# Side-chain changes in a minibinder against a Sphingomonas YdaS/YdaT antitoxin

The target was a putative YdaS/YdaT antitoxin from Sphingomonas, with the sequence MALEDHLESPLARAVRVTVGRQSGFARLIGRSQPYVHKLLQDGKRLPGEYVLTVEAATGVSKHDLRPDLYPREGAAPTGQDRPSDLVRAQ

The starting minibinder had the sequence SLSEEEIEDIANKAFILASKAIKNGLDPKKVARAIARIIRKAAKSKRSRRKIVRKMAEIAIEAKDMYPDEFDKIIEMIDELEKLINQ

Here is the predicted structure of the unmutated complex.
């Protein structure tokens, strides 16, 4: 993501819409609040193991949270260990 | 006395504050003294203070992969903090 430094990341949006914000989000994914704080502070993307849980709870799309793991229709994977397009549904 | 939720909230806030101070280069023992003052104001009983510090230590270990550069100094700070709250 290189558009704007003022744009809210999908992770930041997911945290913002969670009841209790950082503390609620931490409980949602089973981590401590300082873990979530640091994730946001460092500008990291959500670890893949939490993506479906966060999508279900917040409505922030898996395609936004981790486009490298869940590409939209026709998009090529850009991450490291991605499933082949033949087994991935969009 | 403080509920478990209040203890966790204080520990989370104290940990974040301490980690920022350590990231900015402040001496862990000085950070521990500042955090001790915060904890004493927030928790009047020794039991609550010990629970808060124990929770901070648990956070440090749980979140080590997110605080790799600060970890050793955070542990040093927590060790000093434990001494301070035990009088």

All structures and changes in binding described here were computed predictions, and none was measured.

## Around target Pro34 and Tyr35

The swaps K23T/I59L rendered the binder less potent in prediction than the starting design, which remained the template. Binder Ile59 had rested against target Pro34, while binder Lys23 had only grazed target Gln41. The variant could not be placed reliably on the target, so its contacts offered no explanation.

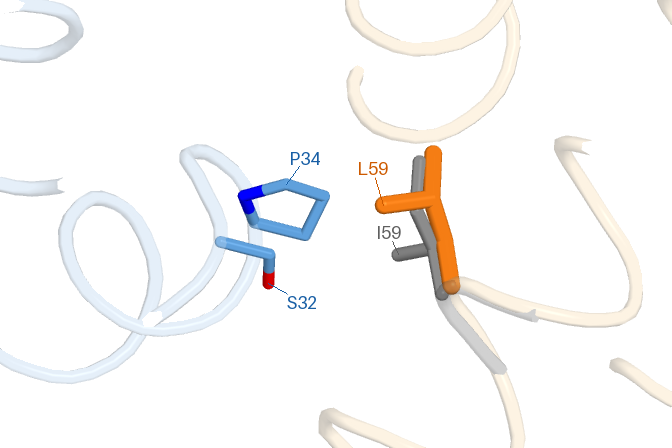
The I59L swap, with the old side chain in gray, the new one in orange, and target Ser32 and Pro34 in blue. These views use one predicted model apiece and draw its polar contacts as dashes; only those that persist from model to model count as bonds in the text.

Introducing L17I/M66F lowered the predicted affinity sharply. Binder Leu17 had made no lasting contact, whereas Met66 had lain against target Tyr35, Lys38, Leu39 and Lys44. Replacing that flexible chain with a rigid ring may have disturbed the fit, but no dependable pose emerged, and an effect of Ile17 on the binder's first helix could not be excluded.

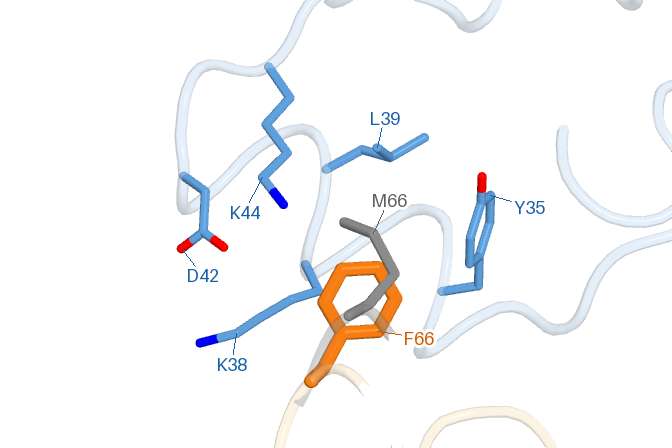
The M66F swap among target Tyr35, Lys38, Leu39, Asp42 and Lys44.

For N12S/F15Y, the computed verdict was a severely impaired binder. In the template, Asn12 had hydrogen-bonded to target Gln33 and, with binder Phe15, had touched target Pro34. The shorter serine might not have reached this surface, although the variant's position was too uncertain to show it.

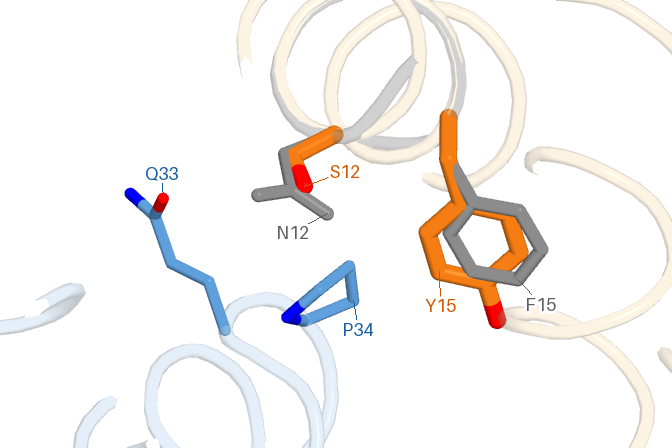
N12S/F15Y laid onto the template's pose, beside target Gln33 and Pro34.

S19D/K20D/A63L/M66L made the binder more potent in the model and became the new template. Binder Asp19 formed a salt bridge with target Lys38, where serine had made no steady contact, and position 20 exchanged packing on target His37 for a hydrogen bond to target Gln41. Binder Leu63 reached target Pro34 as well as Tyr35, and Leu66 preserved the methionine's packing.

Charge pairing and fuller nonpolar contact plausibly outweighed the losses, which included the bond from binder Asn12 to target Gln33 and the salt bridge from binder Asp65 to target Arg31. No single swap could be credited.

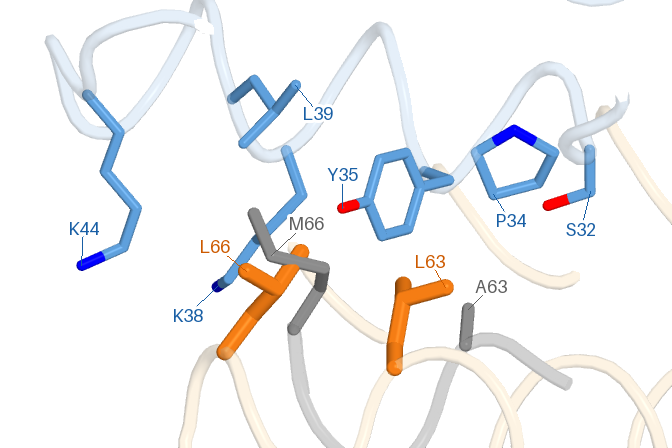
M66L and A63L with target Ser32, Pro34, Tyr35, Lys38, Leu39 and Lys44.

Introducing I59Y/E62W into this template greatly reduced its expected affinity. Binder Glu62 had formed a salt bridge with target Arg31 and hydrogen bonds with the side chain and backbone of target Ser32. Tryptophan could not supply that carboxylate chemistry, and tyrosine at 59 may have crowded target Pro34. Without a reliable pose, both explanations remained inferences.

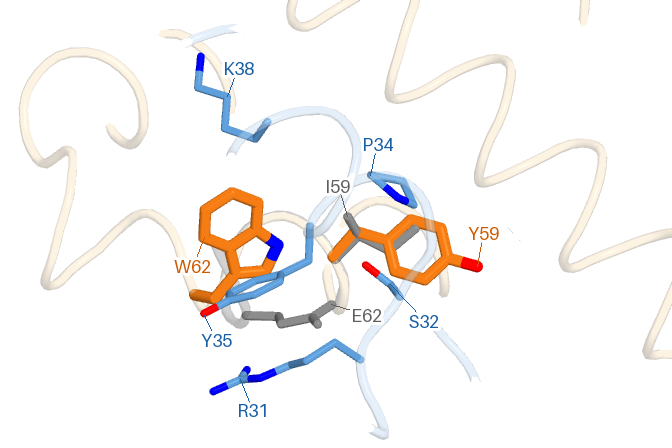
E62W and I59Y superimposed on the template's pose, near target Arg31, Ser32, Pro34, Tyr35 and Lys38.

## The periphery and the surface near target Lys38

The S48I/E82K variant was predicted to be an improved binder, and both swaps were carried forward. Neither position held a steady contact with the target before or after. Elsewhere, binder Tyr67 gained hydrogen bonds to target Asp42 and the backbone of target Lys38, while binder Leu63 and Leu66 lost some packing. A small rearrangement of the binder was one possible cause, but the contacts did not explain how these swaps acted.

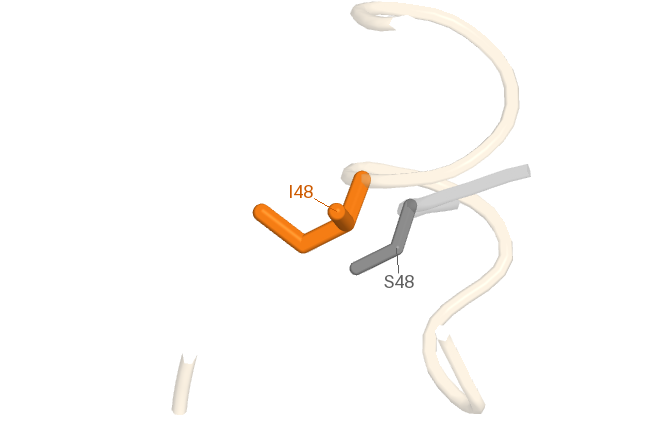
The S48I swap, with no target residue near enough to be drawn.

D20S/E70N left the binder less potent in prediction. Binder Asp20 had hydrogen-bonded to target Gln41, and binder Glu70 had paired with target Lys38. Neither neutral replacement kept a steady contact, and binder Lys23 also lost its hydrogen bond to Gln41. This suggested that at least one of the acids was useful along this polar edge.

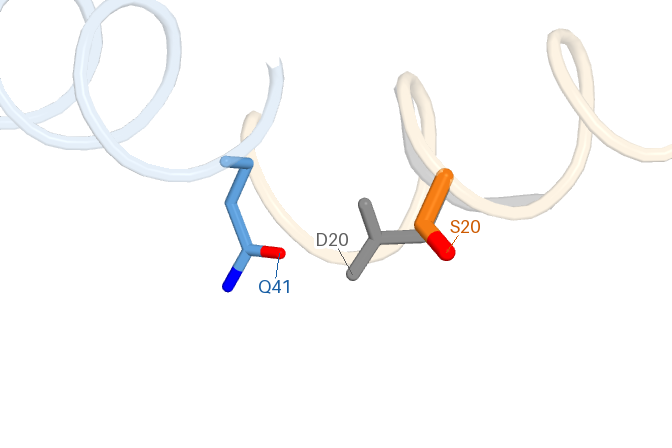
The D20S swap beside target Gln41.

Introducing N12W/I16L/D19W/L66M caused a large drop in modelled affinity, and no trustworthy pose was found. The template's Asn12 and Ile16 had lain against target Pro34, with Ile16 also meeting target His37. Tryptophan at 19 removed the charge that had paired with target Lys38, and the bulky new rings may also have kept the first helix from seating.

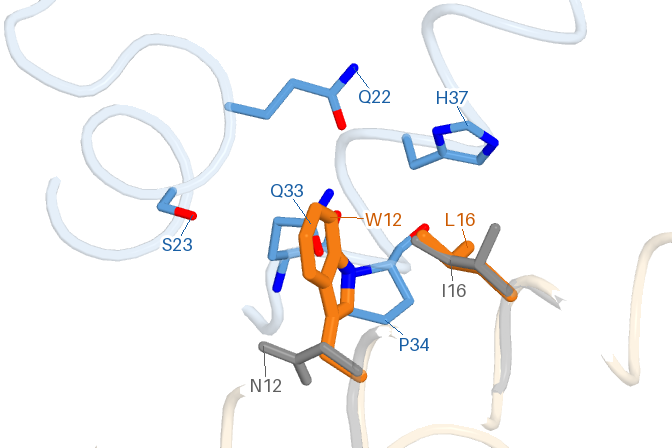
N12W and I16L laid onto the template's pose, with target Gln22, Ser23, Gln33, Pro34 and His37.

The computed verdict on D19E/I59F was a greatly impaired binder. Binder Glu19 kept the salt bridge to target Lys38 but no longer packed against it, and binder Phe59 touched target Ser32 as well as Pro34. Hydrogen bonds from binder Lys23 to target Gln41 and from binder Tyr67 to the Lys38 backbone disappeared. The larger side chains may have preserved their local interactions at the cost of displacing their neighbours.

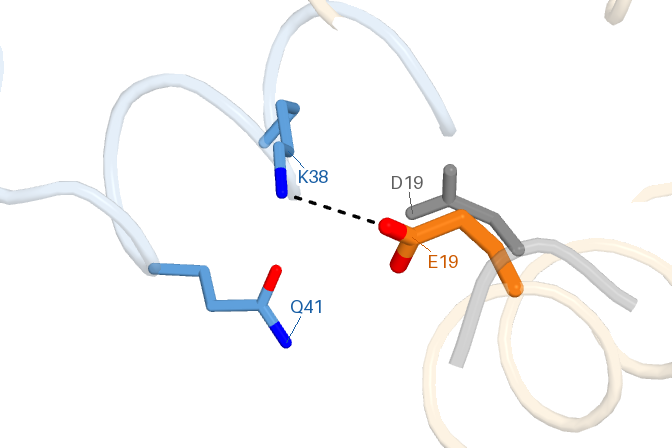
The D19E swap with target Lys38 and Gln41.

D20K/K23Y/L66F/E70R rendered the binder less potent in the model. Binder Lys20 and Tyr23 lacked their predecessors' bonds to target Gln41, and position 23 also lost a salt bridge to target Asp42. Binder Arg70 placed a positive charge near target Lys38, which no longer paired with binder Asp19. Phe66 packed more widely than leucine had, so a ring could be accommodated there, but it apparently did not offset the poorer charge matching.

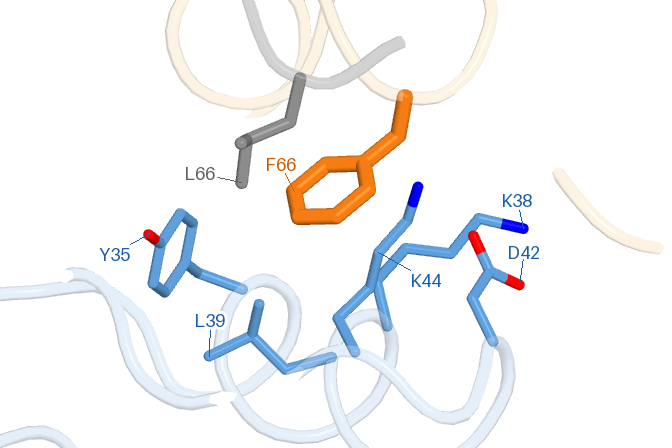
The L66F swap among target Tyr35, Lys38, Leu39, Asp42 and Lys44.

## The stretch from target Arg31 to Pro34

Introducing F15W/K23D/E62W/L66M lowered the predicted affinity steeply and left the binding pose unresolved. Tryptophan again removed the carboxylate with which binder Glu62 had engaged target Arg31 and Ser32, while K23D reversed a charge that had complemented target Asp42. Either was a plausible cause, though neither could be separated from the swaps at 15 and 66.

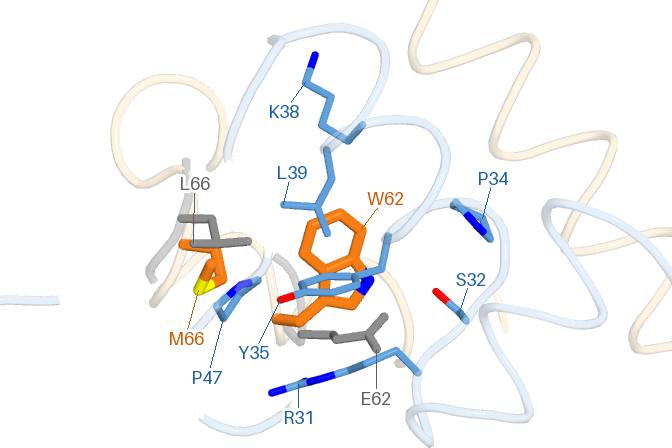
E62W and L66M with target Arg31, Ser32, Pro34, Tyr35, Lys38, Leu39 and Pro47.

F15N/D19E was computed to be a much poorer binder, with no dependable placement on the target. Asparagine removed the ring that had leaned on target Pro34, and glutamate lengthened the acid facing target Lys38. Both variants containing D19E had fared badly, which was consistent with a preference for aspartate, although each carried another swap.

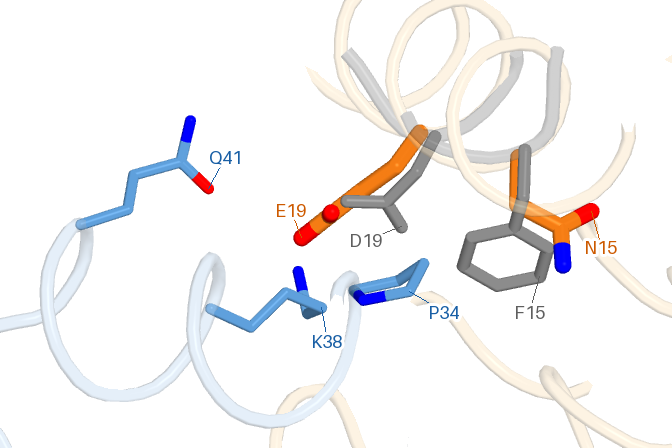
D19E and F15N overlaid on the template's pose, with target Pro34, Lys38 and Gln41.

F15Y/D65E rendered the binder more potent in prediction and was adopted as the template. Binder Glu65 formed a salt bridge with target Arg31, a contact that Asp65 had made in the starting design but had since lost. The extra methylene probably supplied the necessary reach. Binder Tyr15 only brushed target Pro34, and binder Lys23 lost its hydrogen bond to target Gln41, so the salt bridge was the most visible gain, though its contribution was not isolated. F15Y, earlier unsuccessful alongside N12S, was evidently tolerated here.

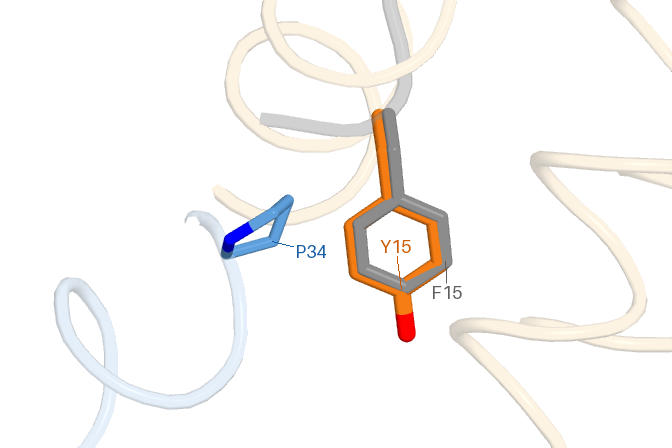
The F15Y swap beside target Pro34.

## The binder's third helix, its loop and their neighbours

Introducing K23Q/L63I/L66E/Y67I greatly weakened the computed affinity. Binder Tyr67 had packed against target Lys38, Asp42 and Lys44 and hydrogen-bonded to Asp42 and the Lys38 backbone, whereas isoleucine kept only the packing on Lys38. Position 23 traded its salt bridge with target Asp42 for a hydrogen bond to target Gln41. Because binder Ile63 and Glu66 still met target Tyr35, the losses around Asp42 offered the readiest explanation.

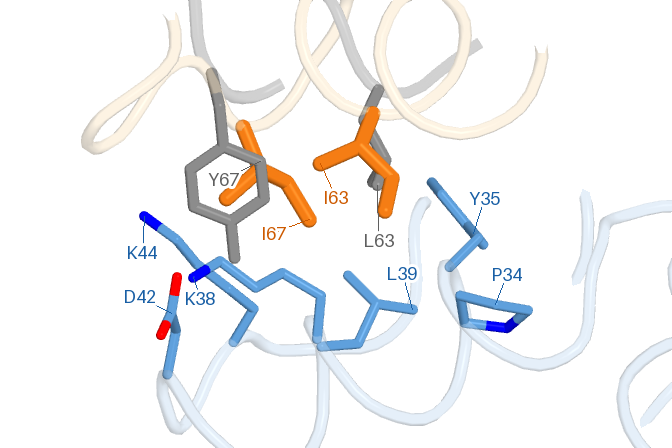
Y67I and L63I with target Pro34, Tyr35, Lys38, Leu39, Asp42 and Lys44.

For N12D/Y67F, the predicted verdict was an impaired binder. Binder Phe67 retained the tyrosine's packing but, lacking the hydroxyl, lost its hydrogen bonds to target Lys38 and Asp42. Binder Asp12 still touched target Pro34, and regained contacts at binder Lys23 and Leu63 did not compensate. The hydroxyl therefore seemed valuable, although the new charge at 12 might also have mattered.

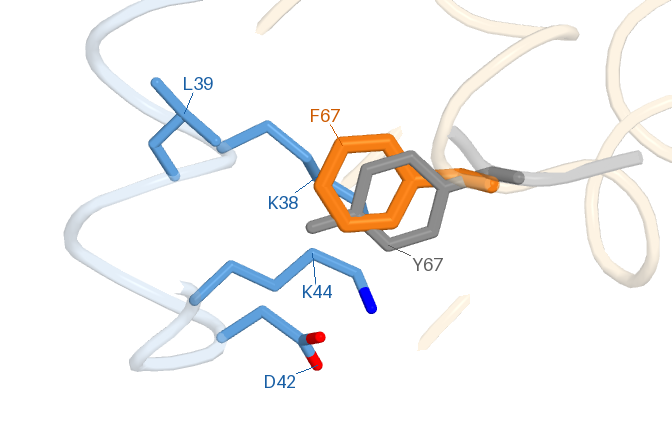
The Y67F swap with target Lys38, Leu39, Asp42 and Lys44.

K23H/I59Q/E62L/E65P made the binder far less potent in the model, and its pose could not be established. The swaps removed the acids paired with target Arg31, replaced the lysine paired with target Asp42, and put a polar amide where isoleucine had met target Pro34. Proline, which cannot donate a backbone hydrogen bond, may also have distorted the third helix.

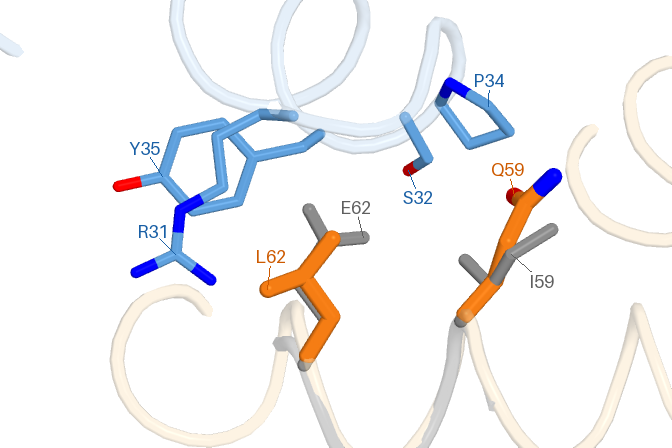
E62L and I59Q laid onto the template's pose, near target Arg31, Ser32, Pro34 and Tyr35.

Introducing I16M/E65D lowered the expected affinity. Binder Met16 met target Pro34 and His37 as isoleucine had, but returning to aspartate at 65 broke the salt bridge with target Arg31. This supported the inference that the length of the acid mattered, without ruling out a cost from the more flexible methionine.

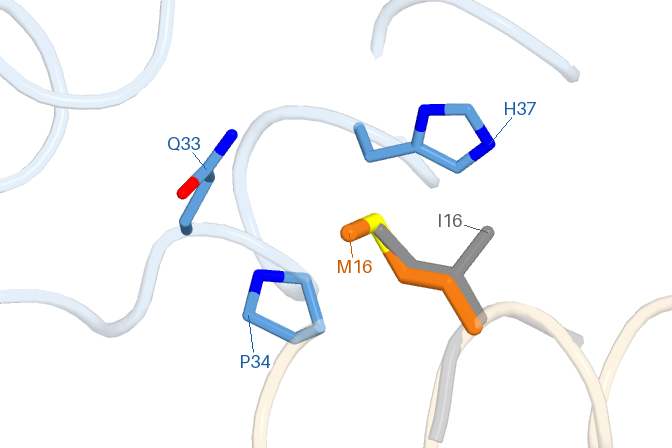
The I16M swap with target Gln33, Pro34 and His37.

The L66I/Y67D variant was predicted to be a weaker binder. Binder Ile66 extended its packing to target Lys38 and Leu39, and binder Asp67 formed a salt bridge with Lys38. However, the aspartate gave up the tyrosine's hydrogen bonds and much of its packing, and sat near the negative charge of target Asp42. Those costs probably exceeded the gains, and the template was retained.

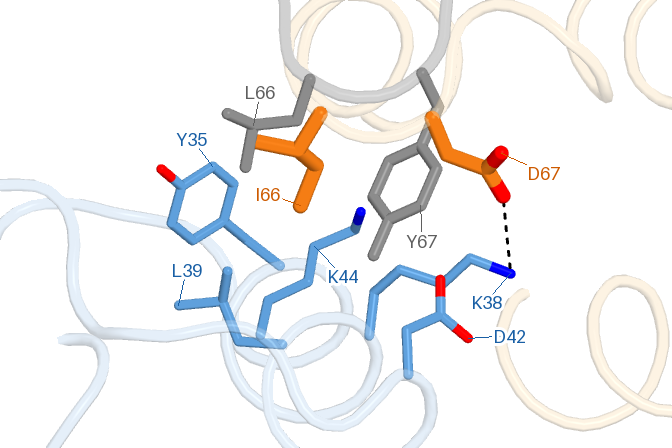
Y67D and L66I among target Tyr35, Lys38, Leu39, Asp42 and Lys44.

## The interface as a whole

The best design combined S19D/K20D/A63L/M66L, S48I/E82K and F15Y/D65E. It was predicted to bind far better than the starting design, and its interface was modelled with confidence.

Its sequence was SLSEEEIEDIANKAYILADDAIKNGLDPKKVARAIARIIRKAAKSKRIRRKIVRKMAEIAIELKELYPDEFDKIIEMIDELKKLINQ

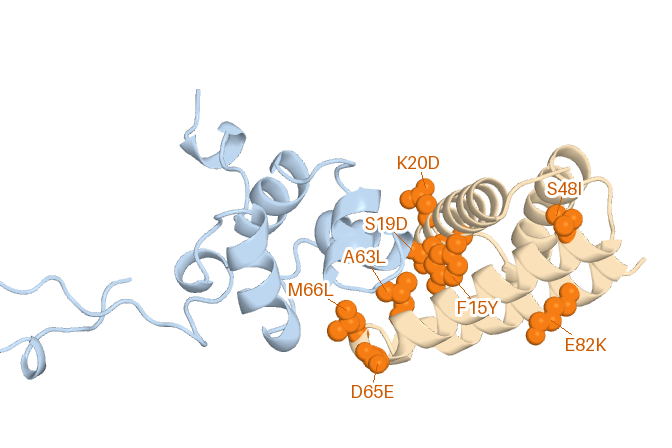
The final complex, with the target in pale blue, the binder in pale orange, and side chains that differ from the start as orange spheres.

The predictions favored a nonpolar centre bordered by matched charges, although every variant combined swaps and the preferences at single positions were therefore inferred. Binder Asn12, Ile16 and Ile59 covered target Pro34, and leucines at 63 and 66 covered target Tyr35, with phenylalanine or tyrosine accepted at binder position 15. On one side, glutamates at binder positions 62 and 65 reached target Arg31, with Glu62 also bonding to target Ser32. On the other, binder Asp19 and Glu70 paired with target Lys38, and binder Lys23 with target Asp42. Binder position 67 was best served by tyrosine, which offered both a ring for packing and a hydroxyl for hydrogen bonding.

The predictions disfavored variants that removed or reversed these charges, placed a base at 70 beside target Lys38, or put an acid at 67 beside target Asp42. Variants with tryptophan at 12, 15, 19 or 62, any tested replacement of Ile59, or proline in the third helix also fared poorly. Side-chain length appeared to matter as well as charge, with the shorter aspartate favored at binder position 19 and the longer glutamate at 65.